# Variants of a minibinder against the thioesterase YbgC

The target is the acyl-CoA thioesterase YbgC from Alphaproteobacteria.

Target sequence: MKFLDGQILDNSHIYSLRVHYEDTDIGGIVYHTKYLNFIERARSSLIRLLGFPAEKFLKLNQSIVVKNINISWYSPCSLGDCIFVKTNLIELKNASLYLQQVIFNEENNKKLASADVKLCFVNENMKVIKLPEKFSYVLKTNLPN

Starting minibinder: GTFTLEAEVLQMNGKKYPVEAEMDDDKDLADYILNLNIDFDLKKDEDGKPKVKASLSFTRKKN

The two are predicted to dock like this:
Amino acid sequence: MKFLDGQILDNSHIYSLRVHYEDTDIGGIVYHTKYLNFIERARSSLIRLLGFPAEKFLKLNQSIVVKNINISWYSPCSLGDCIFVKTNLIELKNASLYLQQVIFNEENNKKLASADVKLCFVNENMKVIKLPEKFSYVLKTNLPN
Amino acid sequence: GTFTLEAEVLQMNGKKYPVEAEMDDDKDLADYILNLNIDFDLKKDEDGKPKVKASLSFTRKKN
């Protein structure tokens, strides 16, 4: 299904999802930490959409890992809400990349949370290594900043 | 109130990390933005375990 991993629109990756019981407390309000899972799914989906599914890197004993997250929560969301993550490439370096990921409520476009994410490419020993040139090329081509 | 982030939602870098932070209960969230910075130490400590540092803060919405 071509939309399972989201889609690229206007130099951004858009990933939609629905809030379910597993994401919420007893009152139906999304746990703050679940937003981190939402943006992680969006990143994983983006990278897969670009032709680099995580299992390919895993077979090579390599991974793209989070080095830092700075996230801000502006408004809550609730059970049954439809939300989307908008991901933009801020900067691409030889062995790292910086993304901005903003979560919106789909119904009213209210900004729910915003995150700045630094990612590094590492081997099985968590040693930073250079990104594959093909990955860097496809990323810049599809998400120009 | 006290605000605690559950570690299992930080299943990044192939591991789950405990993160705990306390909310200043003086803050009205209608007037404040909750901010969290999480820094992952990719090099293992002496015990062979990765470390994470987290800090929680509030920013007053437009004054």

All structures and binding outcomes here are computer predictions rather than measurements.

1. We begin with two binder replacements, F3L and D25T, and predicted affinity rises sharply. Neither position, in strands 1 and 2 respectively, holds a steady target contact before or after. Elsewhere in the binder, Leu5 gains packing against target Trp73, Ala7 takes over from Val9 against target Thr33, and Gln11 reaches target Val65. Strand 1 may be settling differently, though we cannot say which replacement is responsible. Both carry forward into the reference, our best design so far and the basis for the next step.

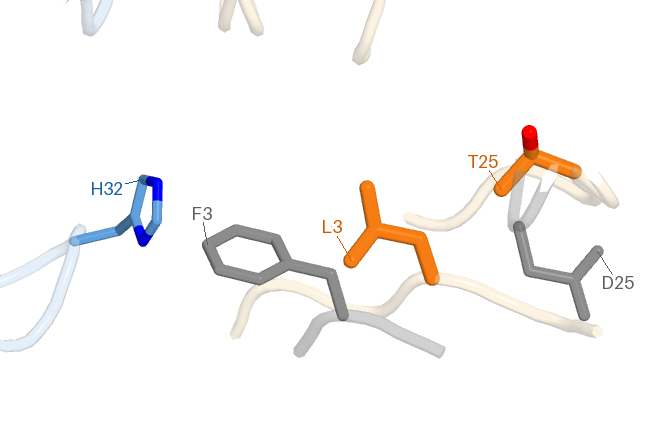
F3L and D25T near target His32, with old side chains in gray, new ones in orange and the target's residues in blue. Here and below, any dashes link polar atoms that lie close in one sampled model; the description keeps to bonds found in a majority of the models.

2. Next is N13R, in the loop after strand 1, and predicted affinity stays about level. Binder Asn13 rests against target Val65, whereas the longer arginine lies against target Leu58. Its neighbor Met12 trades target Arg43 for Ser63 and Glu124, and binder Val9 picks up target Val66. These exchanges may roughly cancel, and the reference stays.

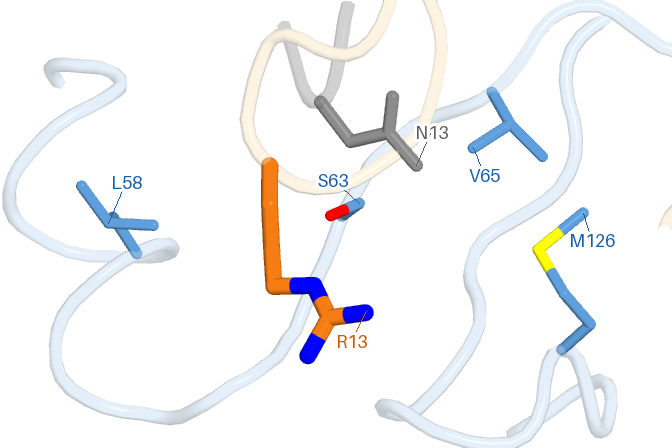
N13R with target Leu58, Ser63, Val65 and Met126.

3. N35K and I38H, both in strand 3, are strongly disfavored by the calculation. In the reference, binder Asn35 hydrogen-bonds to target Ser72, while binder Ile38 packs against target Leu36 and bonds through its backbone to target Asn68 and Ile69. The variant cannot be placed reliably, so we have no new contacts to read. A polar histidine may suit that leucine poorly, but the lysine could also contribute. Neither is kept.

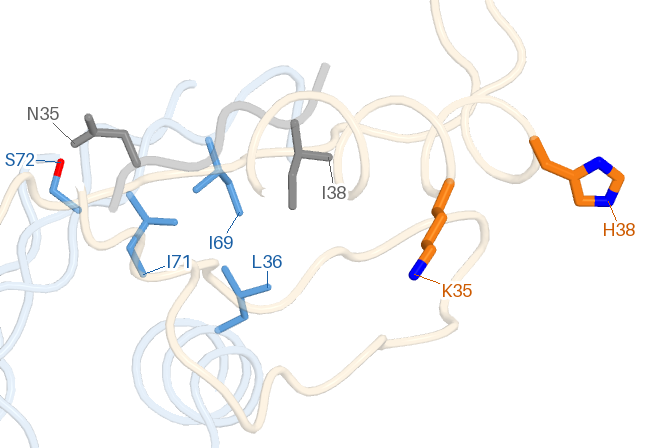
N35K and I38H laid onto the reference pose, with target Leu36, Ile69, Ile71 and Ser72.

4. With L10T, in strand 1, predicted affinity increases. Leucine and threonine alike only graze target Glu40, so the contacts do not explain the gain. Threonine is generally comfortable in a strand and is more polar than leucine, which might suit a spot beside a charged residue. Thr10 joins the reference.

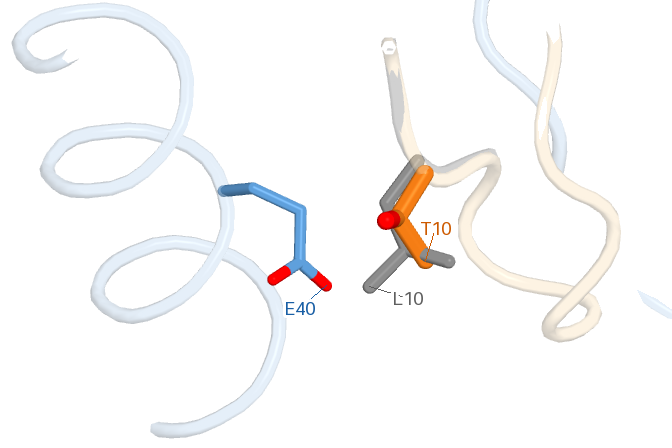
L10T beside target Glu40.

5. Now we pair Q11Y in strand 1 with D39Y in strand 3, and predicted affinity falls steeply. Binder Tyr11 does what the glutamine does, touching target Val65 and Val66 and hydrogen-bonding to the latter's backbone. Binder Asp39 has a salt bridge to target Lys67 and a hydrogen bond to target Asn68; tyrosine loses both, though it packs against and hydrogen-bonds to the lysine. The missing charge pair is a plausible cause, but the replacements are not tested separately. We keep the reference.

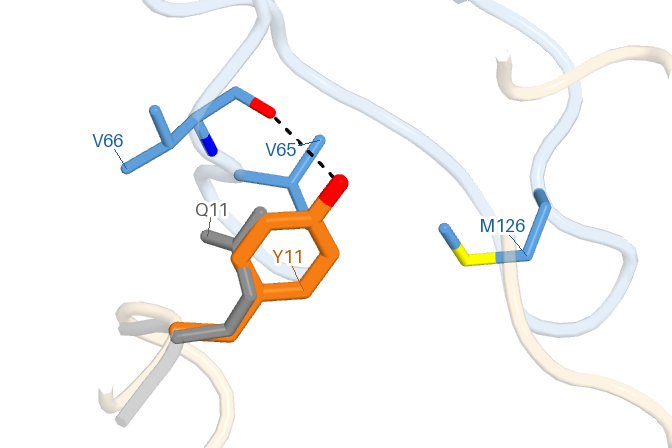
Q11Y with target Val65, Val66 and Met126.

6. The strand 3 replacements N37M and D39L are predicted to be very harmful. In the reference, binder Asn37 and Asp39 both hydrogen-bond to target Asn68, and the aspartate pairs with target Lys67. No dependable pose emerges for the variant. Methionine and leucine cannot supply those polar interactions, which suggests that this patch wants polar partners. The pair is dropped.

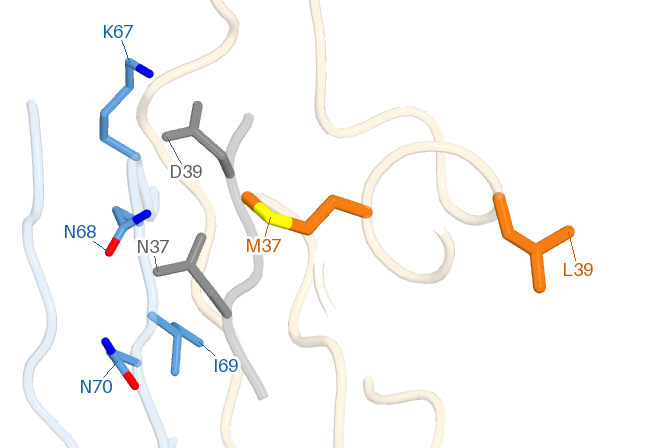
N37M and D39L overlaid on the reference pose, with target Lys67, Asn68, Ile69 and Asn70.

7. This step combines E6K in strand 1 with L29I in a loop, and the pair is predicted to be harmless. Binder residue 6 only brushes target Thr33, whichever charge it carries. Binder Leu29 has a glancing contact with target His32, while isoleucine has no steady partner. Little seems to be at stake in either contact, and the reference is unchanged.

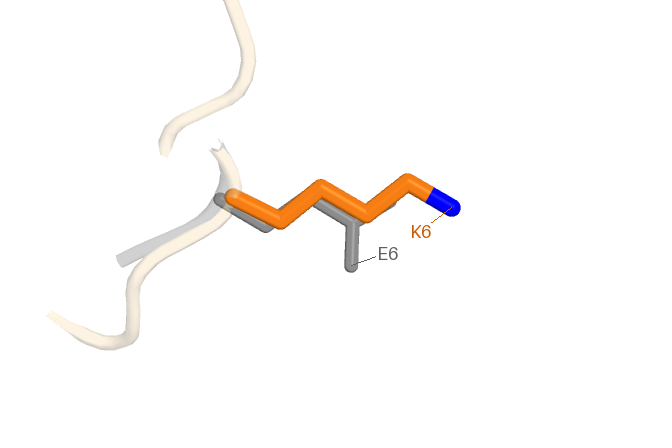
E6K, with no target residue close enough to be drawn.

8. L36F, in the middle of strand 3, leaves predicted affinity about where it is. Like binder Leu36, phenylalanine pairs its backbone with target Ile71 and lies against target Ile71 and Trp73. This hydrophobic surface appears to accept an aliphatic or an aromatic side chain, with no reward for extra bulk. The reference keeps its leucine.

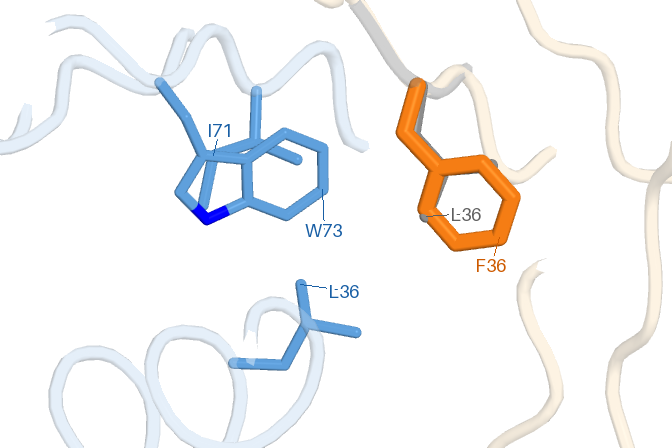
Binder L36F with target Leu36, Ile71 and Trp73.

9. When L34A and I38N enter strand 3 together, predicted affinity decreases greatly. Binder Leu34 sits against target His32 and Trp73 and pairs its backbone with the tryptophan, while binder Ile38 covers target Leu36. The variant's placement is too uncertain to interpret. Shortening one hydrophobic side chain and making the other polar probably removes packing that supports the strand, though their shares are unknown. Neither carries forward.

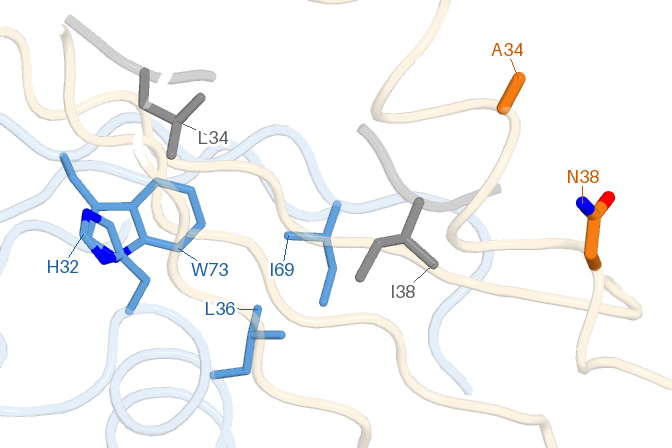
L34A and I38N laid onto the reference pose, with target His32, Leu36, Ile69 and Trp73.

10. E6K returns, now with F58L in strand 4, and the combination is favored by the calculation. Binder Lys6, like the glutamate, only skims target Thr33, and binder residue 58 has no lasting target contact in either form, so the contacts offer no explanation. Comparison with step 7 hints at an effect of Leu58 within the binder's fold, but neither replacement is tested alone. Both enter the reference.

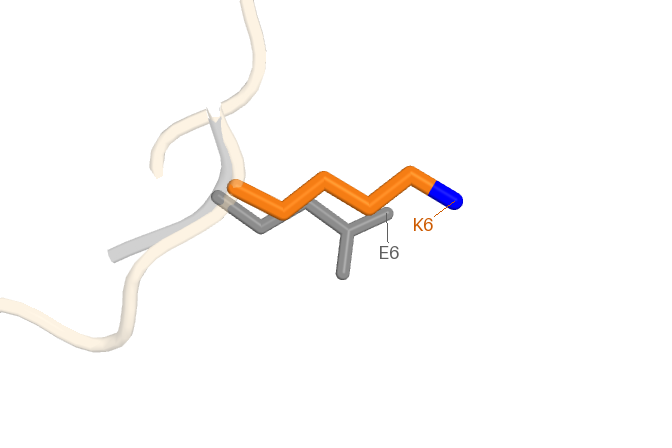
The E6K site, with no target residue near enough to show.

11. Q11A and M12A sit where strand 1 runs into its loop, and with them predicted affinity falls. Binder Gln11 packs against target Val65 and Val66 and hydrogen-bonds to the latter's backbone, while binder Met12 lies against target Arg43 and Val66. Afterwards, binder Ala11 scarcely reaches target Ile64 and Val65, and binder Ala12 contacts target Val65. Binder Asn13 also loses its packing, and binder Asp39 its salt bridge. Alanines are probably too short to cover this surface, and we leave them behind.

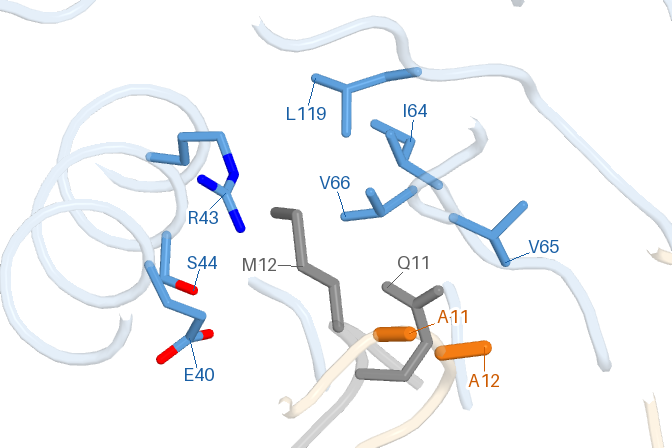
Q11A and M12A with target Glu40, Arg43, Ser44, Ile64, Val65, Val66 and Leu119.

12. N35H in strand 3 and L42F in the following loop make little difference to predicted affinity. Binder His35 preserves the asparagine's hydrogen bond to target Ser72 and adds packing there. Binder Phe42 keeps the leucine's contacts with target Val65 and Met126 but swaps target Lys67 for Val66, which binder Met12 gives up. The packing looks redistributed more than improved, and the reference stands.

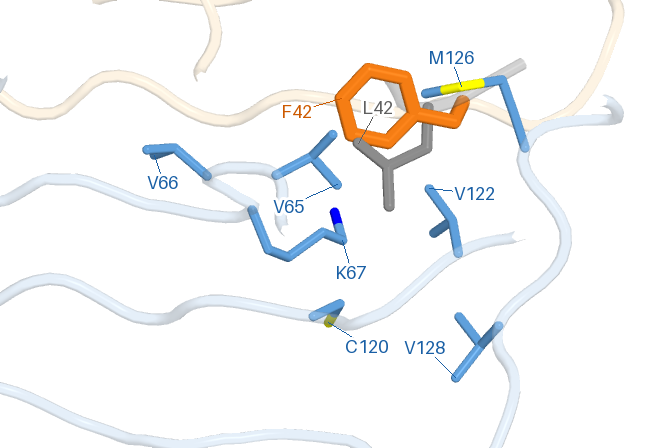
L42F among target Val65, Val66, Lys67, Cys120, Val122, Met126 and Val128.

13. Turning to N35T and D39E in strand 3, we find them predicted to be harmless. Binder Thr35 still hydrogen-bonds to target Ser72, and binder Glu39 retains the salt bridge to target Lys67 and the hydrogen bond to target Asn68. Binder Asn37 loses its contacts with target Asn70 at no evident net cost. Set beside steps 5 and 6, this suggests that charge matters more than length at position 39. The reference remains as it is.

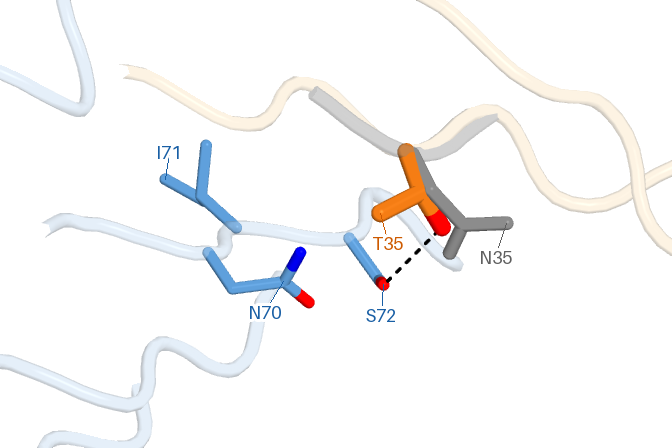
N35T with target Asn70, Ile71 and Ser72.

14. With Q11F in strand 1, predicted affinity holds roughly steady. The ring keeps the glutamine's packing against target Val65 and Val66 but cannot make its hydrogen bond. Binder Val9, Thr10 and Met12 gain contacts with target Val66, Glu40 and Ile47 respectively, while binder Met12, Asn13 and Ile38 lose target Val66, Val65 and Leu36. The hydrogen bond therefore seems dispensable when other packing can compensate. We retain Gln11.

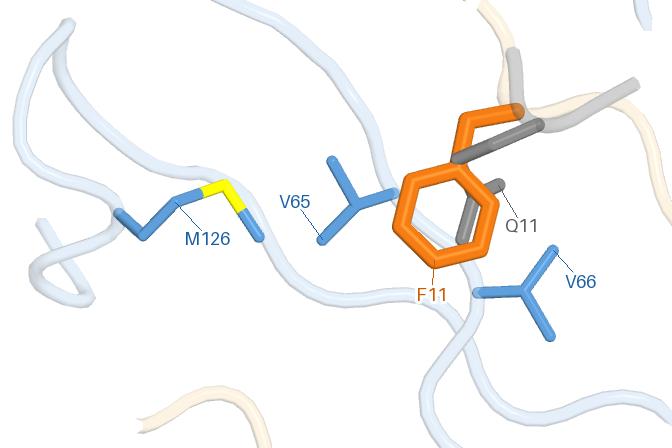
Q11F with target Val65, Val66 and Met126.

15. F40E, in strand 3, is heavily disfavored by the calculation. Binder Phe40 lays its ring against target Val66 and Lys67. Glutamate keeps the backbone hydrogen bonds to that lysine but loses the packing, and it forms no salt bridge in return. Binder Met12 moves from target Val66 to Ile47 and Ile64, and binder Asn13 leaves target Val65. As a lone replacement, this is good evidence that backbone pairing is insufficient here without a hydrophobic side chain. Phe40 stays.

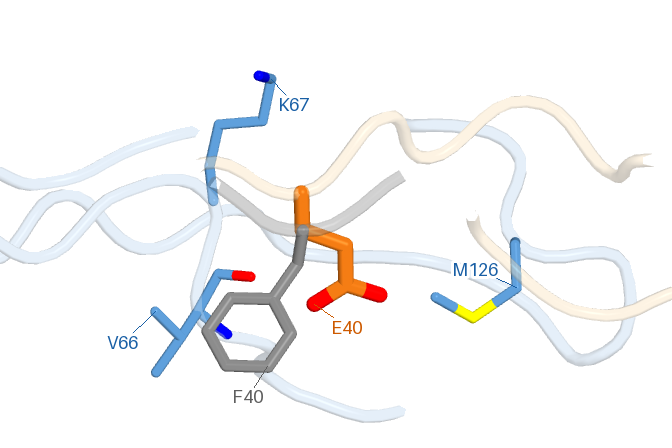
F40E with target Val66, Lys67 and Met126.

16. We combine N13A in the loop with L34S in strand 3, and predicted affinity decreases sharply. Binder Ala13 gives up target Val65 and only grazes target Leu58. Binder Ser34 keeps the backbone bond to target Trp73 but lacks the leucine's packing against it. Binder Met12 and Leu36 lose packing too, while binder Leu5, Lys6 and Asn35 gain contacts. Since position 13 tolerates arginine, the uncovered tryptophan is the likelier cause, although this step does not isolate it. Both replacements are set aside.

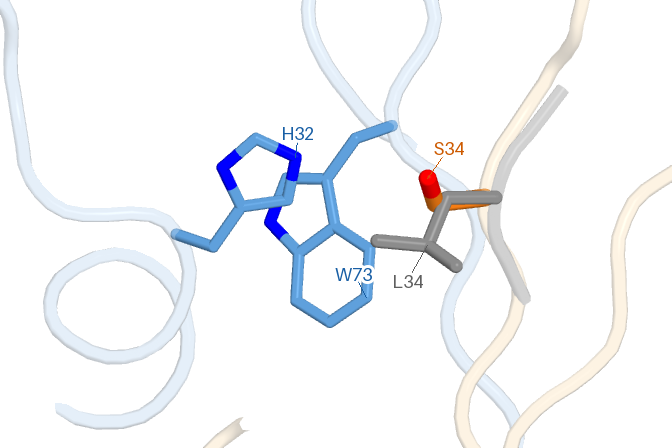
L34S with target His32 and Trp73.

17. Together, I38W and F40E in strand 3 are predicted to be highly harmful. The pose shifts: binder Trp38 leaves the isoleucine's partners, target Leu36, Asn68 and Ile69, and takes the phenylalanine's place at target Val66 and Lys67. The binder's new Glu40 has no stable contact. Binder Leu29 and Ile33 find new partners, but binder Leu34 loses its backbone bond to target Trp73. The strand appears to slip out of register. Because F40E is already disfavored alone, we cannot judge the tryptophan separately, and neither is adopted.

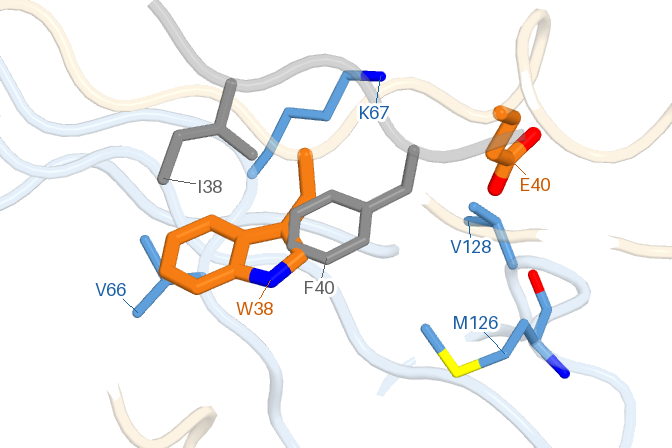
I38W and F40E, with the old binder laid onto the new pose, beside target Val66, Lys67, Met126 and Val128.

18. N13Q, in the loop after strand 1, is predicted to be neutral. The glutamine leaves target Val65 to rest against target Leu58 and hydrogen-bond to target Asn61. Binder Met12 exchanges target Arg43 and Val66 for Ser63 and Asn123, binder Val9 gains target Val66, and binder Ile38 loses target Leu36. As in step 2, the loop seems to have alternative arrangements of similar value. The reference is retained.

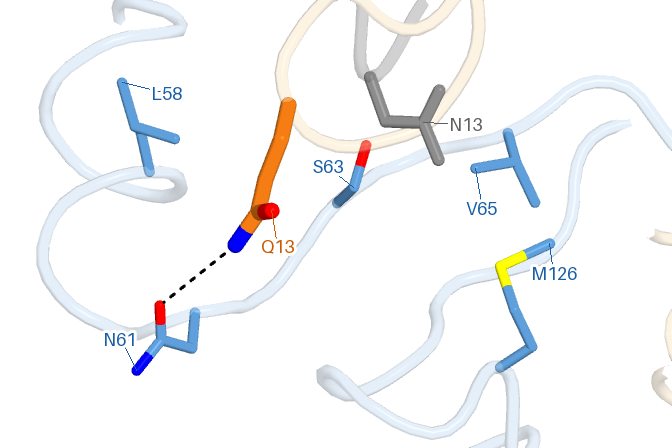
N13Q with target Leu58, Asn61, Ser63, Val65 and Met126.

The best design overall is the reference from step 10, carrying F3L, E6K, L10T, D25T and F58L. Its predicted affinity is far above that of the start, and its interface is modelled with confidence.

Final sequence: GTLTLKAEVTQMNGKKYPVEAEMDTDKDLADYILNLNIDFDLKKDEDGKPKVKASLSLTRKKN

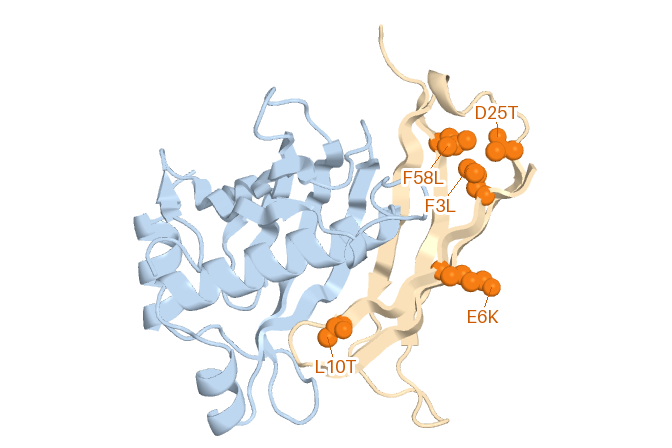
The whole final complex, with the target in pale blue, the binder in pale orange and side chains that differ from the start as orange spheres.

So what does this target want? The predictions favor a binder strand that pairs its backbone with target Lys67, Ile69, Ile71 and Trp73, and presents hydrophobic side chains at binder positions 34, 36, 38 and 40. The evidence is clearest for Phe40, while that for Leu34 and Ile38 comes from paired replacements. Position 36 accepts leucine or phenylalanine.

Between these, the calculation favors polar binder residues: a hydrogen-bonding side chain at 35 for target Ser72, asparagine at 37 for target Asn68, and either aspartate or glutamate at 39 for target Lys67. Around target Val65 and Val66, it prefers substantial side chains, with glutamine or phenylalanine at binder position 11, methionine at 12, and leucine or phenylalanine at 42. Position 13 tolerates longer polar residues.

The changes to avoid, by these predictions, are small or polar residues in the hydrophobic row, loss of the acid at 39, and trimming 11 and 12 together. All the predicted gains come from positions with little or no target contact, so once the contacting residues are in place, the rest of the binder deserves attention too.